Side-chain swaps in a nanobody against an oyster protein-tyrosine-phosphatase

The target was a protein-tyrosine-phosphatase from Ostreidae: MTWLTRRQCENYQRMDVDEILPGVFISGCSPAADKEILQRLQITHIVNMASLFGNKFPENFSYLKIEIEDSEDEEIKKHFYGVFKFVENTLTLGGRVLIHCNAGVSRAGTMVTAYVMKSKGMNLKDALKFVRSRRKNNPVTPNDGFLRELKKFERQLISVKVIK

The starting nanobody, numbered sequentially along its chain: QVQLQESGGGLVQPGGSLRLSCAASGFTDANSLISWVRQAPGEGREWVSTIQSSSGITYYADSVEGRFTIARDNVKNTLYLLMDSLKSDDTAVYYCASGDPYPNRDGDIYWGQGTQVTVSS

Structure prediction before any mutation:
């Protein structure tokens, strides 16, 4: 193994983007501002959850912008089903979706966790464990308010028998 | 609004070829995905192939790559799926589908009526 090969592996590890489910990616803002990375991953659709971060490439990607702060007072759950529809429609059409915020740990992490709960029928604990196993360098950490919103969502999914 | 109509389906022997067409109207978004999606009897929908409108970049499901070719005639606003080396498990209703032309929306999918492809010996 040459030092060049090791450097290439280190460069990939420093790119803050991970595939959580087939065609569903999570990141911080740096990969979301890098057209070459987005095109290499064949991203077609982007959920931008960073309220002060603009949609950088509107001529290349289809965006859903979610105006939300990383604050315990935010009602993130009200955005779940809109994002789920955007994701599901993207995958149905053969597209690939990136969900990002600034750091890719709280806002985007909460959204991706919620999507795993719904799409895979996982409870909150197992969904967080699953997402963290796929996001190695910057583990998902919802703020306490978002965690409460995820617990409310878990109860809803149990009541409609998506989760046992 | 967006209207999609498929044609070109039929009965073909294994190893045969077909060309599907999808006449499209009512959309112009450069970032739209235009796709072929199929549904076999008793099964869910399976994505087949996609072309991004403005870039012309194409994508294929693993099950069809190397056998199917997606193309678009922008003058006629028509999408094609050239299917070669057809197998019995390609038997399905083939739908043309398009994403929502409006940016920053959760988006609906617009579907055609479907065209039947049957591959049988």
């Amino acid at each position: 193994m040459t030092w060049l090969t090791r450097r290439q592996c280190e460069n990939y590890q420093r790119m803050d983007v991970d595939e959580i489910l087939p065609g569903v990616f999570i990141s911080g803002c740096s990969p979301a501002a890098d057209k070459e990375i987005l095109q290499r991953l064949q991203i077609t659709h982007i959920v931008n959850m960073a309220s002060l971060f603009g949609n950088k490439f509107p001529e290349n990607f289809s965006y859903l912008k979610i105006e939300i702060e990383d604050s315990e007072d935010e009602e993130i759950k009200k955005h779940f089903y809109g994002v789920f529809k955007f994701v599901e429609n993207t995958l149905t059409l053969g597209g690939r979706v990136l969900i990002h915020c600034n750091a890719g740990v709280s806002r985007a992490g909460t959204m991706v966790t919620a999507y795993v709960m719904k799409s895979k029928g996982m409870n909150l604990k197992d969904a967080l464990k699953f997402v963290r196993s796929r996001r190695k360098n910057n583990p998902v950490t919802p703020n306490d308010g978002f965690l409460r919103e995820l617990k409310k969502f878990e109860r809803q999914l149990i009541s409609v028998k998506v989760i046992k | 609004q967006v209207q999609l109509q498929e044609s070109g389906g039929g009965l073909v022997q294994p190893g045969g070829s077909l060309r599907l067409s999808c006449a499209a109207s009512g959309f112009t978004d450069a970032n739209s995905l235009i796709s072929w999606v199929r549904q076999a009897p008793g099964e869910g929908r399976e994505w087949v192939s996609t072309i991004q409108s403005s870039s012309g970049i194409t994508y294929y499901a693993d099950s069809v790559e190397g056998r199917f070719t997606i193309a678009r005639d922008n003058v006629k606003n028509t999408l094609y799926l050239l299917m070669d080396s057809l197998k019995s498990d390609d038997t399905a209703v083939y739908y043309c589908a398009s994403g929502d032309p409006y940016p920053n929306r959760d988006g609906d999918i617009y579907w055609g009526q479907g065209t039947q492809v049957t591959v049988s010996s």

All structures and outcomes here were predicted by a computational model, and none was verified by measurement.

1. In silico, swapping the binder's arginine 105 to tyrosine in CDR3 raised affinity for the target. The arginine had only grazed target Tyr63 and Phe86, and the tyrosine found no lasting partner, so the contacts did not explain the gain. This mutant became the reference, the design to build on and compare against.

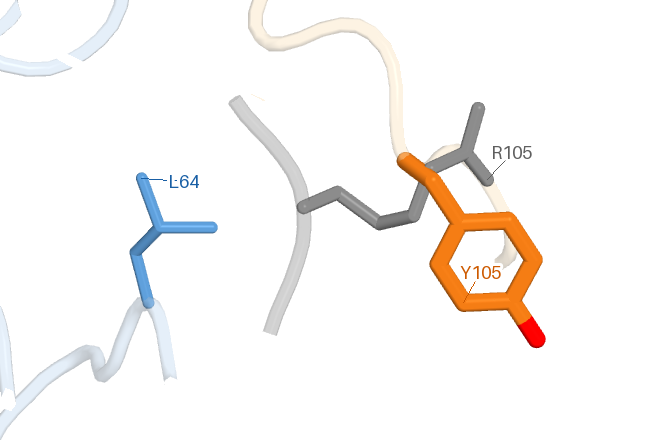
Arginine 105 to tyrosine near target Leu64, with the old side chain gray, the new one orange and the target blue. Here and below, any dashes link polar atoms that lie close in one sampled model; the text counts only contacts that most of the models share.

2. The mutant with serine 35 to threonine in CDR1 and threonine 50 to arginine in CDR2 seemed, in the model, to bind less strongly than the reference. Position 35 kept its packing and backbone hydrogen bond with target Leu93, while position 50 shifted its bond from that backbone to neighboring Gly94. The long arginine may have fitted poorly, though neither swap was tested alone or kept.

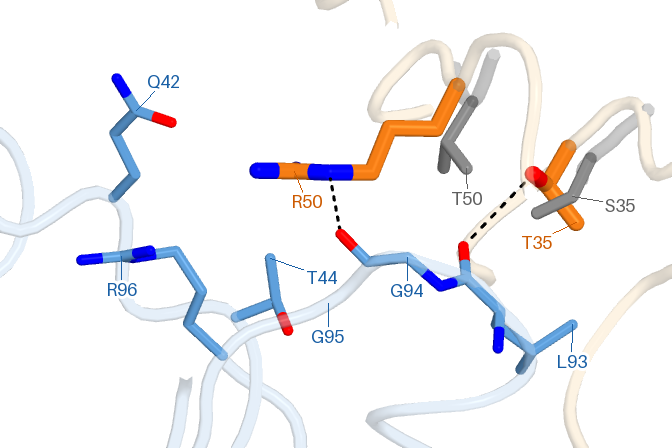
Serine 35 to threonine and threonine 50 to arginine, near target Leu93, Gly94 and Gly95.

3. Binding was modelled for leucine 33 to tyrosine in CDR1, which hurt it badly. The leucine had nestled against target Thr44, His45 and Leu93, whereas the mutant could not be placed reliably on the target. That niche was probably too tight for an aromatic ring, and the leucine stayed.

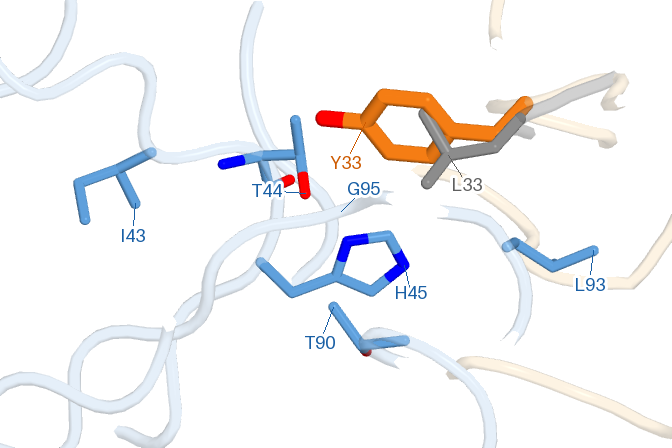
Leucine 33 to tyrosine, laid onto the reference's pose beside target Thr44, His45 and Leu93.

4. Compared with the reference, the binder carrying leucine 33 to isoleucine and, in CDR3, isoleucine 109 to methionine showed a large loss of predicted affinity. Both original residues had touched target Leu93, with binder Ile109 also resting on target Asn89 and Thr92. The mutant had no convincing binding mode and was dropped. Both swaps preserved hydrophobicity, suggesting that shape mattered too.

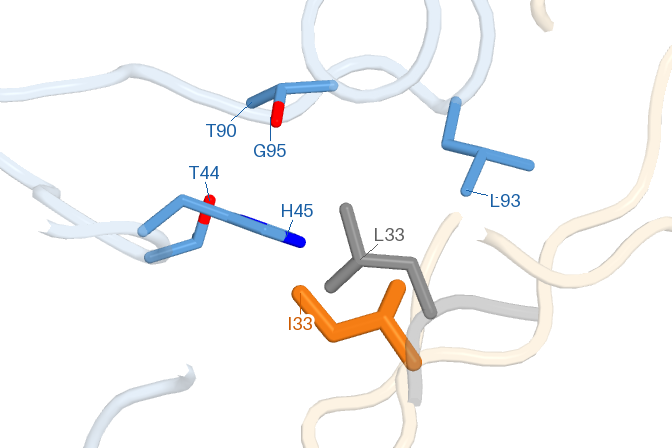
Leucine 33 to isoleucine, near target Thr44, His45 and Leu93.

5. In silico, aspartate 108 to threonine in CDR3 sharply lowered affinity. The aspartate had formed a salt bridge with target Lys85, which a neutral threonine cannot do, and the mutant's placement became uncertain. The charge pair appeared to be an anchor, and the aspartate remained.

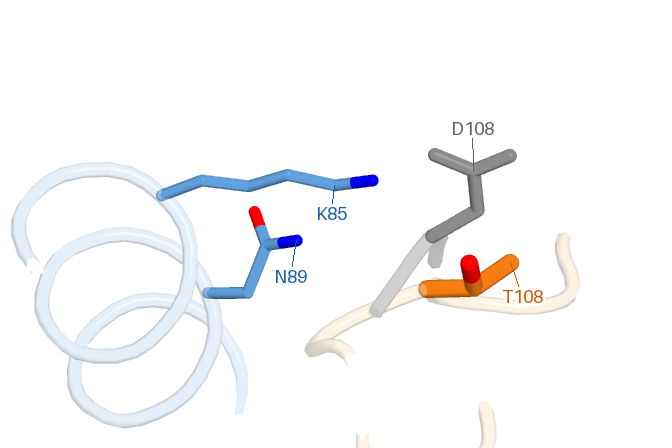
Aspartate 108 to threonine, near target Lys85 and Asn89.

6. With glycine 99 to methionine and isoleucine 109 to serine, both in CDR3, modelled binding seemed far weaker than the reference's. Binder Gly99 had skimmed target Leu93, which binder Ile109 helped cover. No dependable complex emerged, perhaps because methionine crowded that leucine or the small, polar serine left it exposed. Neither swap was kept.

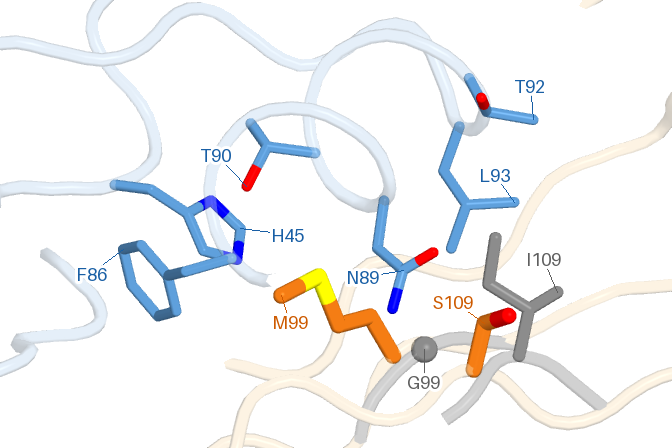
Glycine 99 to methionine and isoleucine 109 to serine, near target Asn89, Thr92 and Leu93.

7. Binding was computed for asparagine 31 to lysine in CDR1 with aspartate 106 to glutamine in CDR3, which neither helped nor hurt. The lysine kept a hydrogen bond to the target backbone at Pro58, lost the one at Phe61, and lay along Glu59, Asn60 and Phe61. Position 106 still only brushed target Lys85, and binder Trp47 lost its bond to target Leu93. Packing may have offset the lost bonds, and the reference stood.

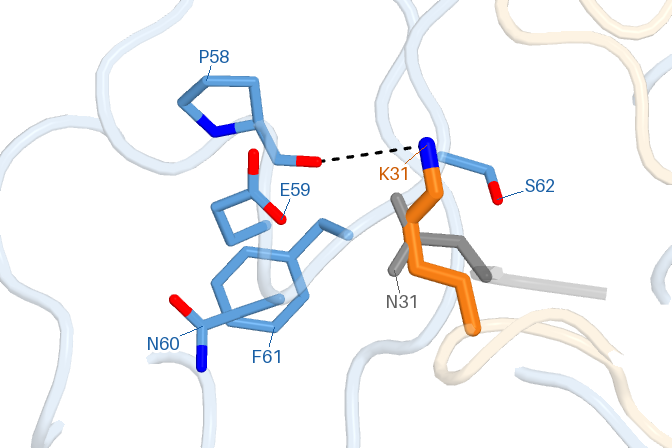
Asparagine 31 to lysine, beside target Pro58 through Ser62.

8. Relative to the reference, the binder carrying threonine 50 to phenylalanine and glutamine 52 to leucine in CDR2 showed a steep fall in predicted affinity. The old side chains had hydrogen-bonded to the target backbone at Leu93 and Asn60, respectively. Their nonpolar replacements could not, which may explain why this discarded mutant found no clear seat.

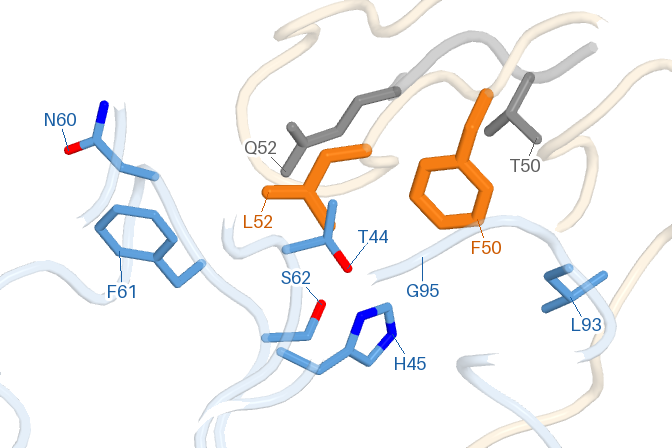
Threonine 50 to phenylalanine and glutamine 52 to leucine, near target Thr44, Asn60 and Leu93.

9. In silico, glutamine 52 to arginine with glycine 107 to asparagine in CDR3 raised affinity. Arg52 kept the bond to the backbone of target Asn60 and leaned on target Thr44. Asn107 kept its own backbone's bond to target Asn89 and added a side chain against target Phe86. Extra packing at either site could have helped, and both swaps entered the reference.

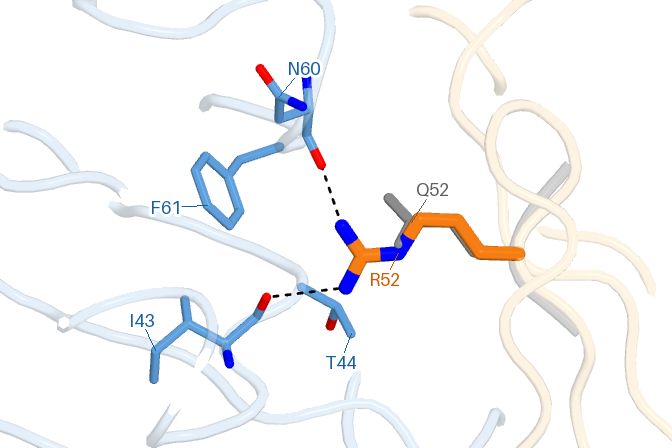
Glutamine 52 to arginine, near target Ile43, Thr44 and Asn60.

10. The CDR3 mutant with alanine 97 to methionine and aspartate 106 to serine was predicted to bind far less strongly than the reference. The alanine had lightly touched target Leu93, and the aspartate's backbone had bonded to target Lys85. With no trustworthy structure for the mutant, added bulk and lost charge both remained possible causes. The pair was set aside.

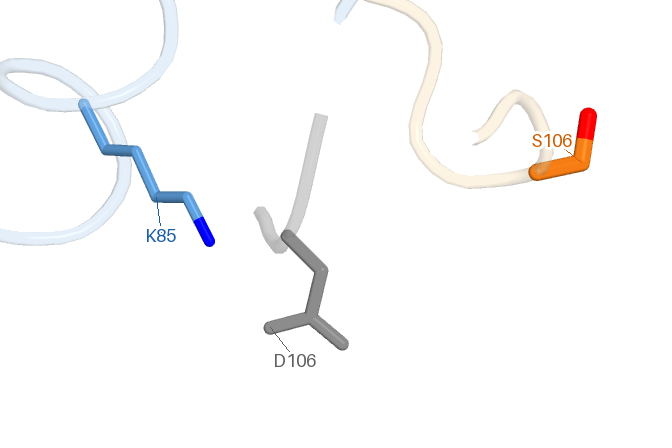
Aspartate 106 to serine, laid onto the reference's pose beside target Lys85.

11. Binding was modelled for asparagine 31 to alanine with leucine 33 to methionine, which hurt it. Alanine gave up the asparagine's contacts with target Asn60 and Ser62, while methionine kept the leucine's partners and also reached target Gly95. Binder Asn107 slipped off target Phe86. The lost contacts plausibly outweighed the new one, and the reference was unchanged.

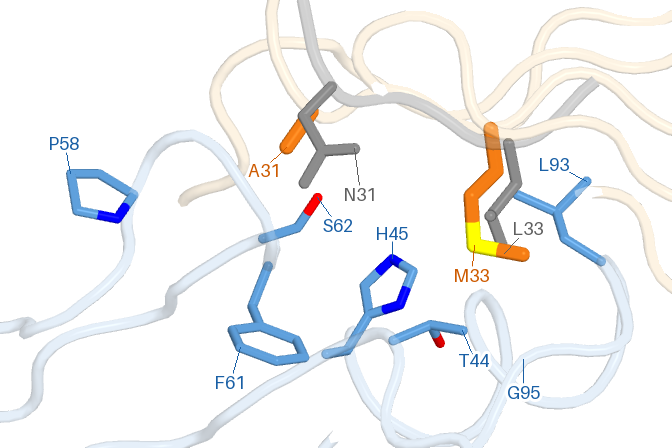
Asparagine 31 to alanine and leucine 33 to methionine, near target His45, Ser62 and Leu93.

12. Against the reference, the binder carrying proline 103 to leucine and asparagine 107 to valine in CDR3 showed a large drop in computed affinity. Both positions lost their packing against target Phe86, although the backbone bond to target Asn89 survived. Removing the rigid proline or adding a branched valine may have reshaped the loop. Neither was retained.

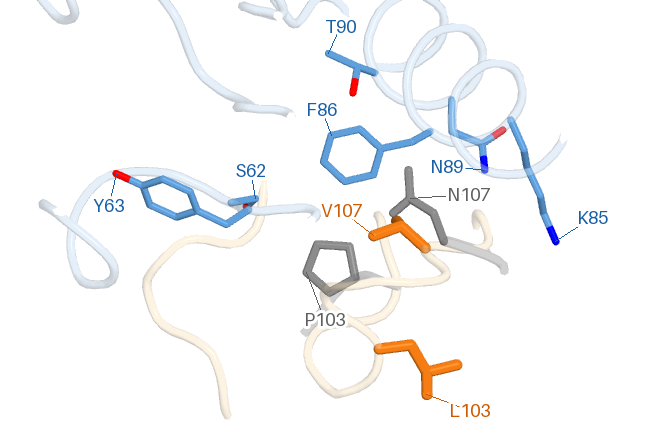
Proline 103 to leucine and asparagine 107 to valine, near target Phe86 and Asn89.

13. In silico, aspartate 29 to serine in CDR1 with arginine 52 to glutamine left affinity about the same, so the reference stayed. Position 29 had no stable contact either way. Glutamine kept the bond to target Asn60 but lost the packing on target Thr44, hinting that mutant 9 owed more to binder Asn107.

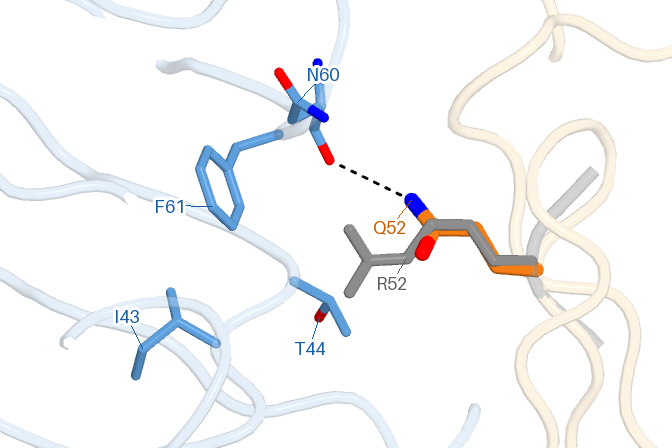
Arginine 52 to glutamine, near target Thr44 and Asn60.

14. The aspartate 106 to glycine mutant seemed, in the model, to bind about as strongly as the reference, and was not adopted. Its backbone hydrogen bond moved from target Lys85 to Asn89. The side chain thus looked dispensable, making binder Met97 the likelier problem in mutant 10.

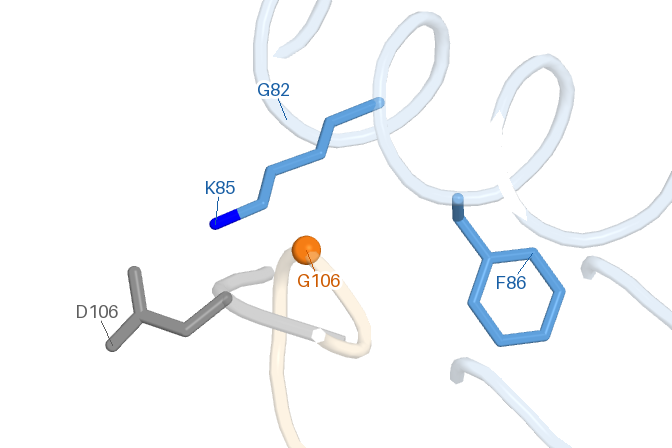
Aspartate 106 to glycine, near target Gly82, Lys85 and Phe86.

15. Binding was computed for serine 54 to threonine with tyrosine 59 to serine in CDR2, which made little difference. Position 54 lost a glancing touch on target Glu59, and position 59 no longer rested on target Gln42. Both contacts were apparently peripheral, and the reference held.

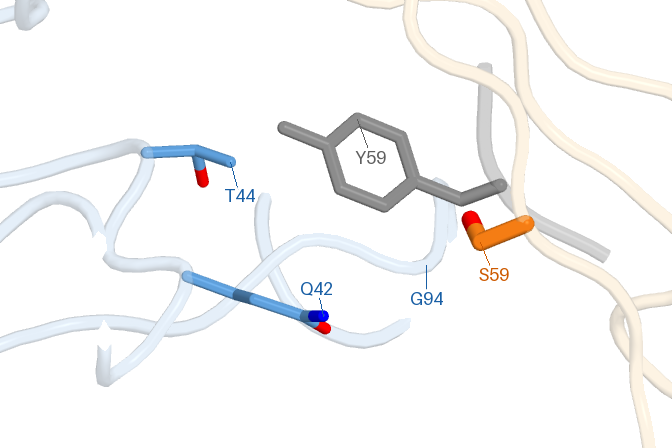
Tyrosine 59 to serine, near target Gln42, Thr44 and Gly94.

16. Compared with the reference, the binder carrying arginine 52 to leucine and, in CDR3, asparagine 104 to isoleucine showed a severe loss of predicted affinity. It lacked a credible placement and was dropped. The asparagine had only skirted target Leu64 and Phe86, whereas the arginine had bonded to target Asn60. As in mutant 8, suspicion fell on nonpolar Leu52, though it was never tested alone.

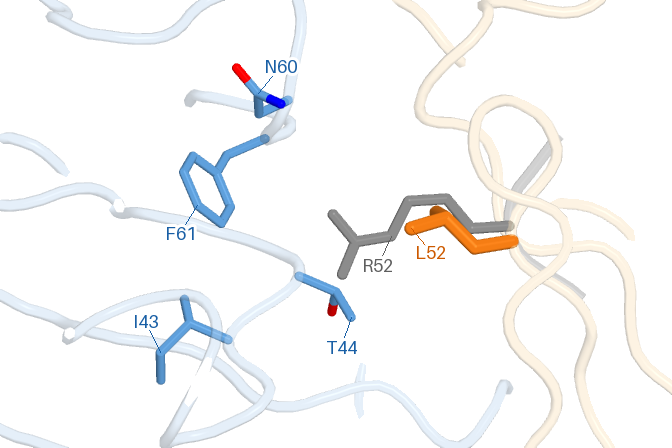
Arginine 52 to leucine, near target Thr44 and Asn60.

17. In silico, aspartate 29 to serine with asparagine 107 to tyrosine raised affinity, and both swaps were kept. The tyrosine spread across target His45, Phe86 and Asn89, adding a hydrogen bond to His45 while preserving its backbone bond to Asn89. Binder Ser29 again found no regular partner, so the polar-tipped ring was the likelier contributor.

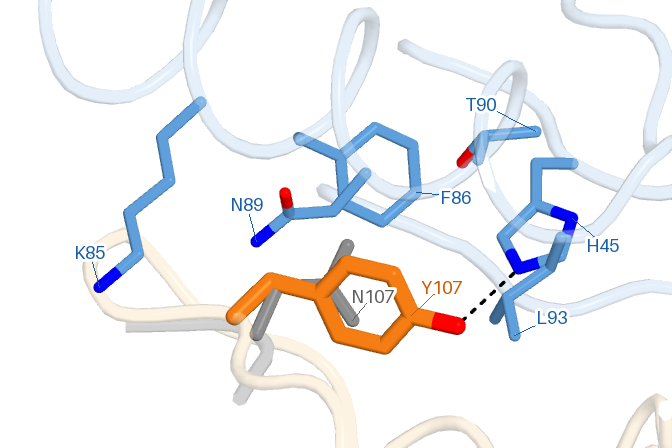
Asparagine 107 to tyrosine, near target His45, Phe86 and Asn89.

The best design overall carried Ser29, Arg52, Tyr105 and Tyr107: QVQLQESGGGLVQPGGSLRLSCAASGFTSANSLISWVRQAPGEGREWVSTIRSSSGITYYADSVEGRFTIARDNVKNTLYLLMDSLKSDDTAVYYCASGDPYPNYDYDIYWGQGTQVTVSS

It was predicted to bind far better than the start, with moderate confidence in its interface. In this complex, binder Tyr105 lay against target Ile66, His79 and Gly82 and hydrogen-bonded to His79.

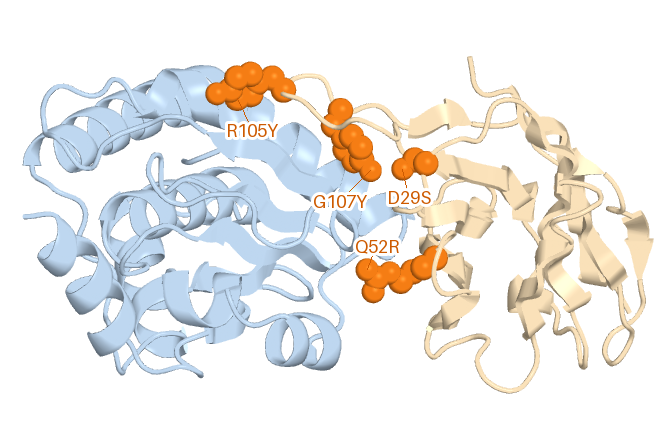
The final complex, with the target pale blue, the binder pale orange and the changed side chains as orange spheres.

The predictions favored a binder that closely surrounded target Leu93, with hydrophobic Leu33 and Ile109 for packing and small, polar Ser35 and Thr50 for bonding to its backbone. They also favored an acid at binder position 108 facing target Lys85, a hydrogen-bond donor such as glutamine or arginine at 52, and a polar side chain at 31. Along the target's helix, tyrosines at binder positions 105 and 107 fared best, with Pro103 retained beside target Phe86. Binder positions 29, 54, 59 and 106 looked tolerant. The changes to avoid, mostly inferred from paired swaps, were extra bulk or altered shape around target Leu93, nonpolar replacements for side chains that bonded to the target backbone, lost packing on target Phe86, and removal of the binder's charge at 108.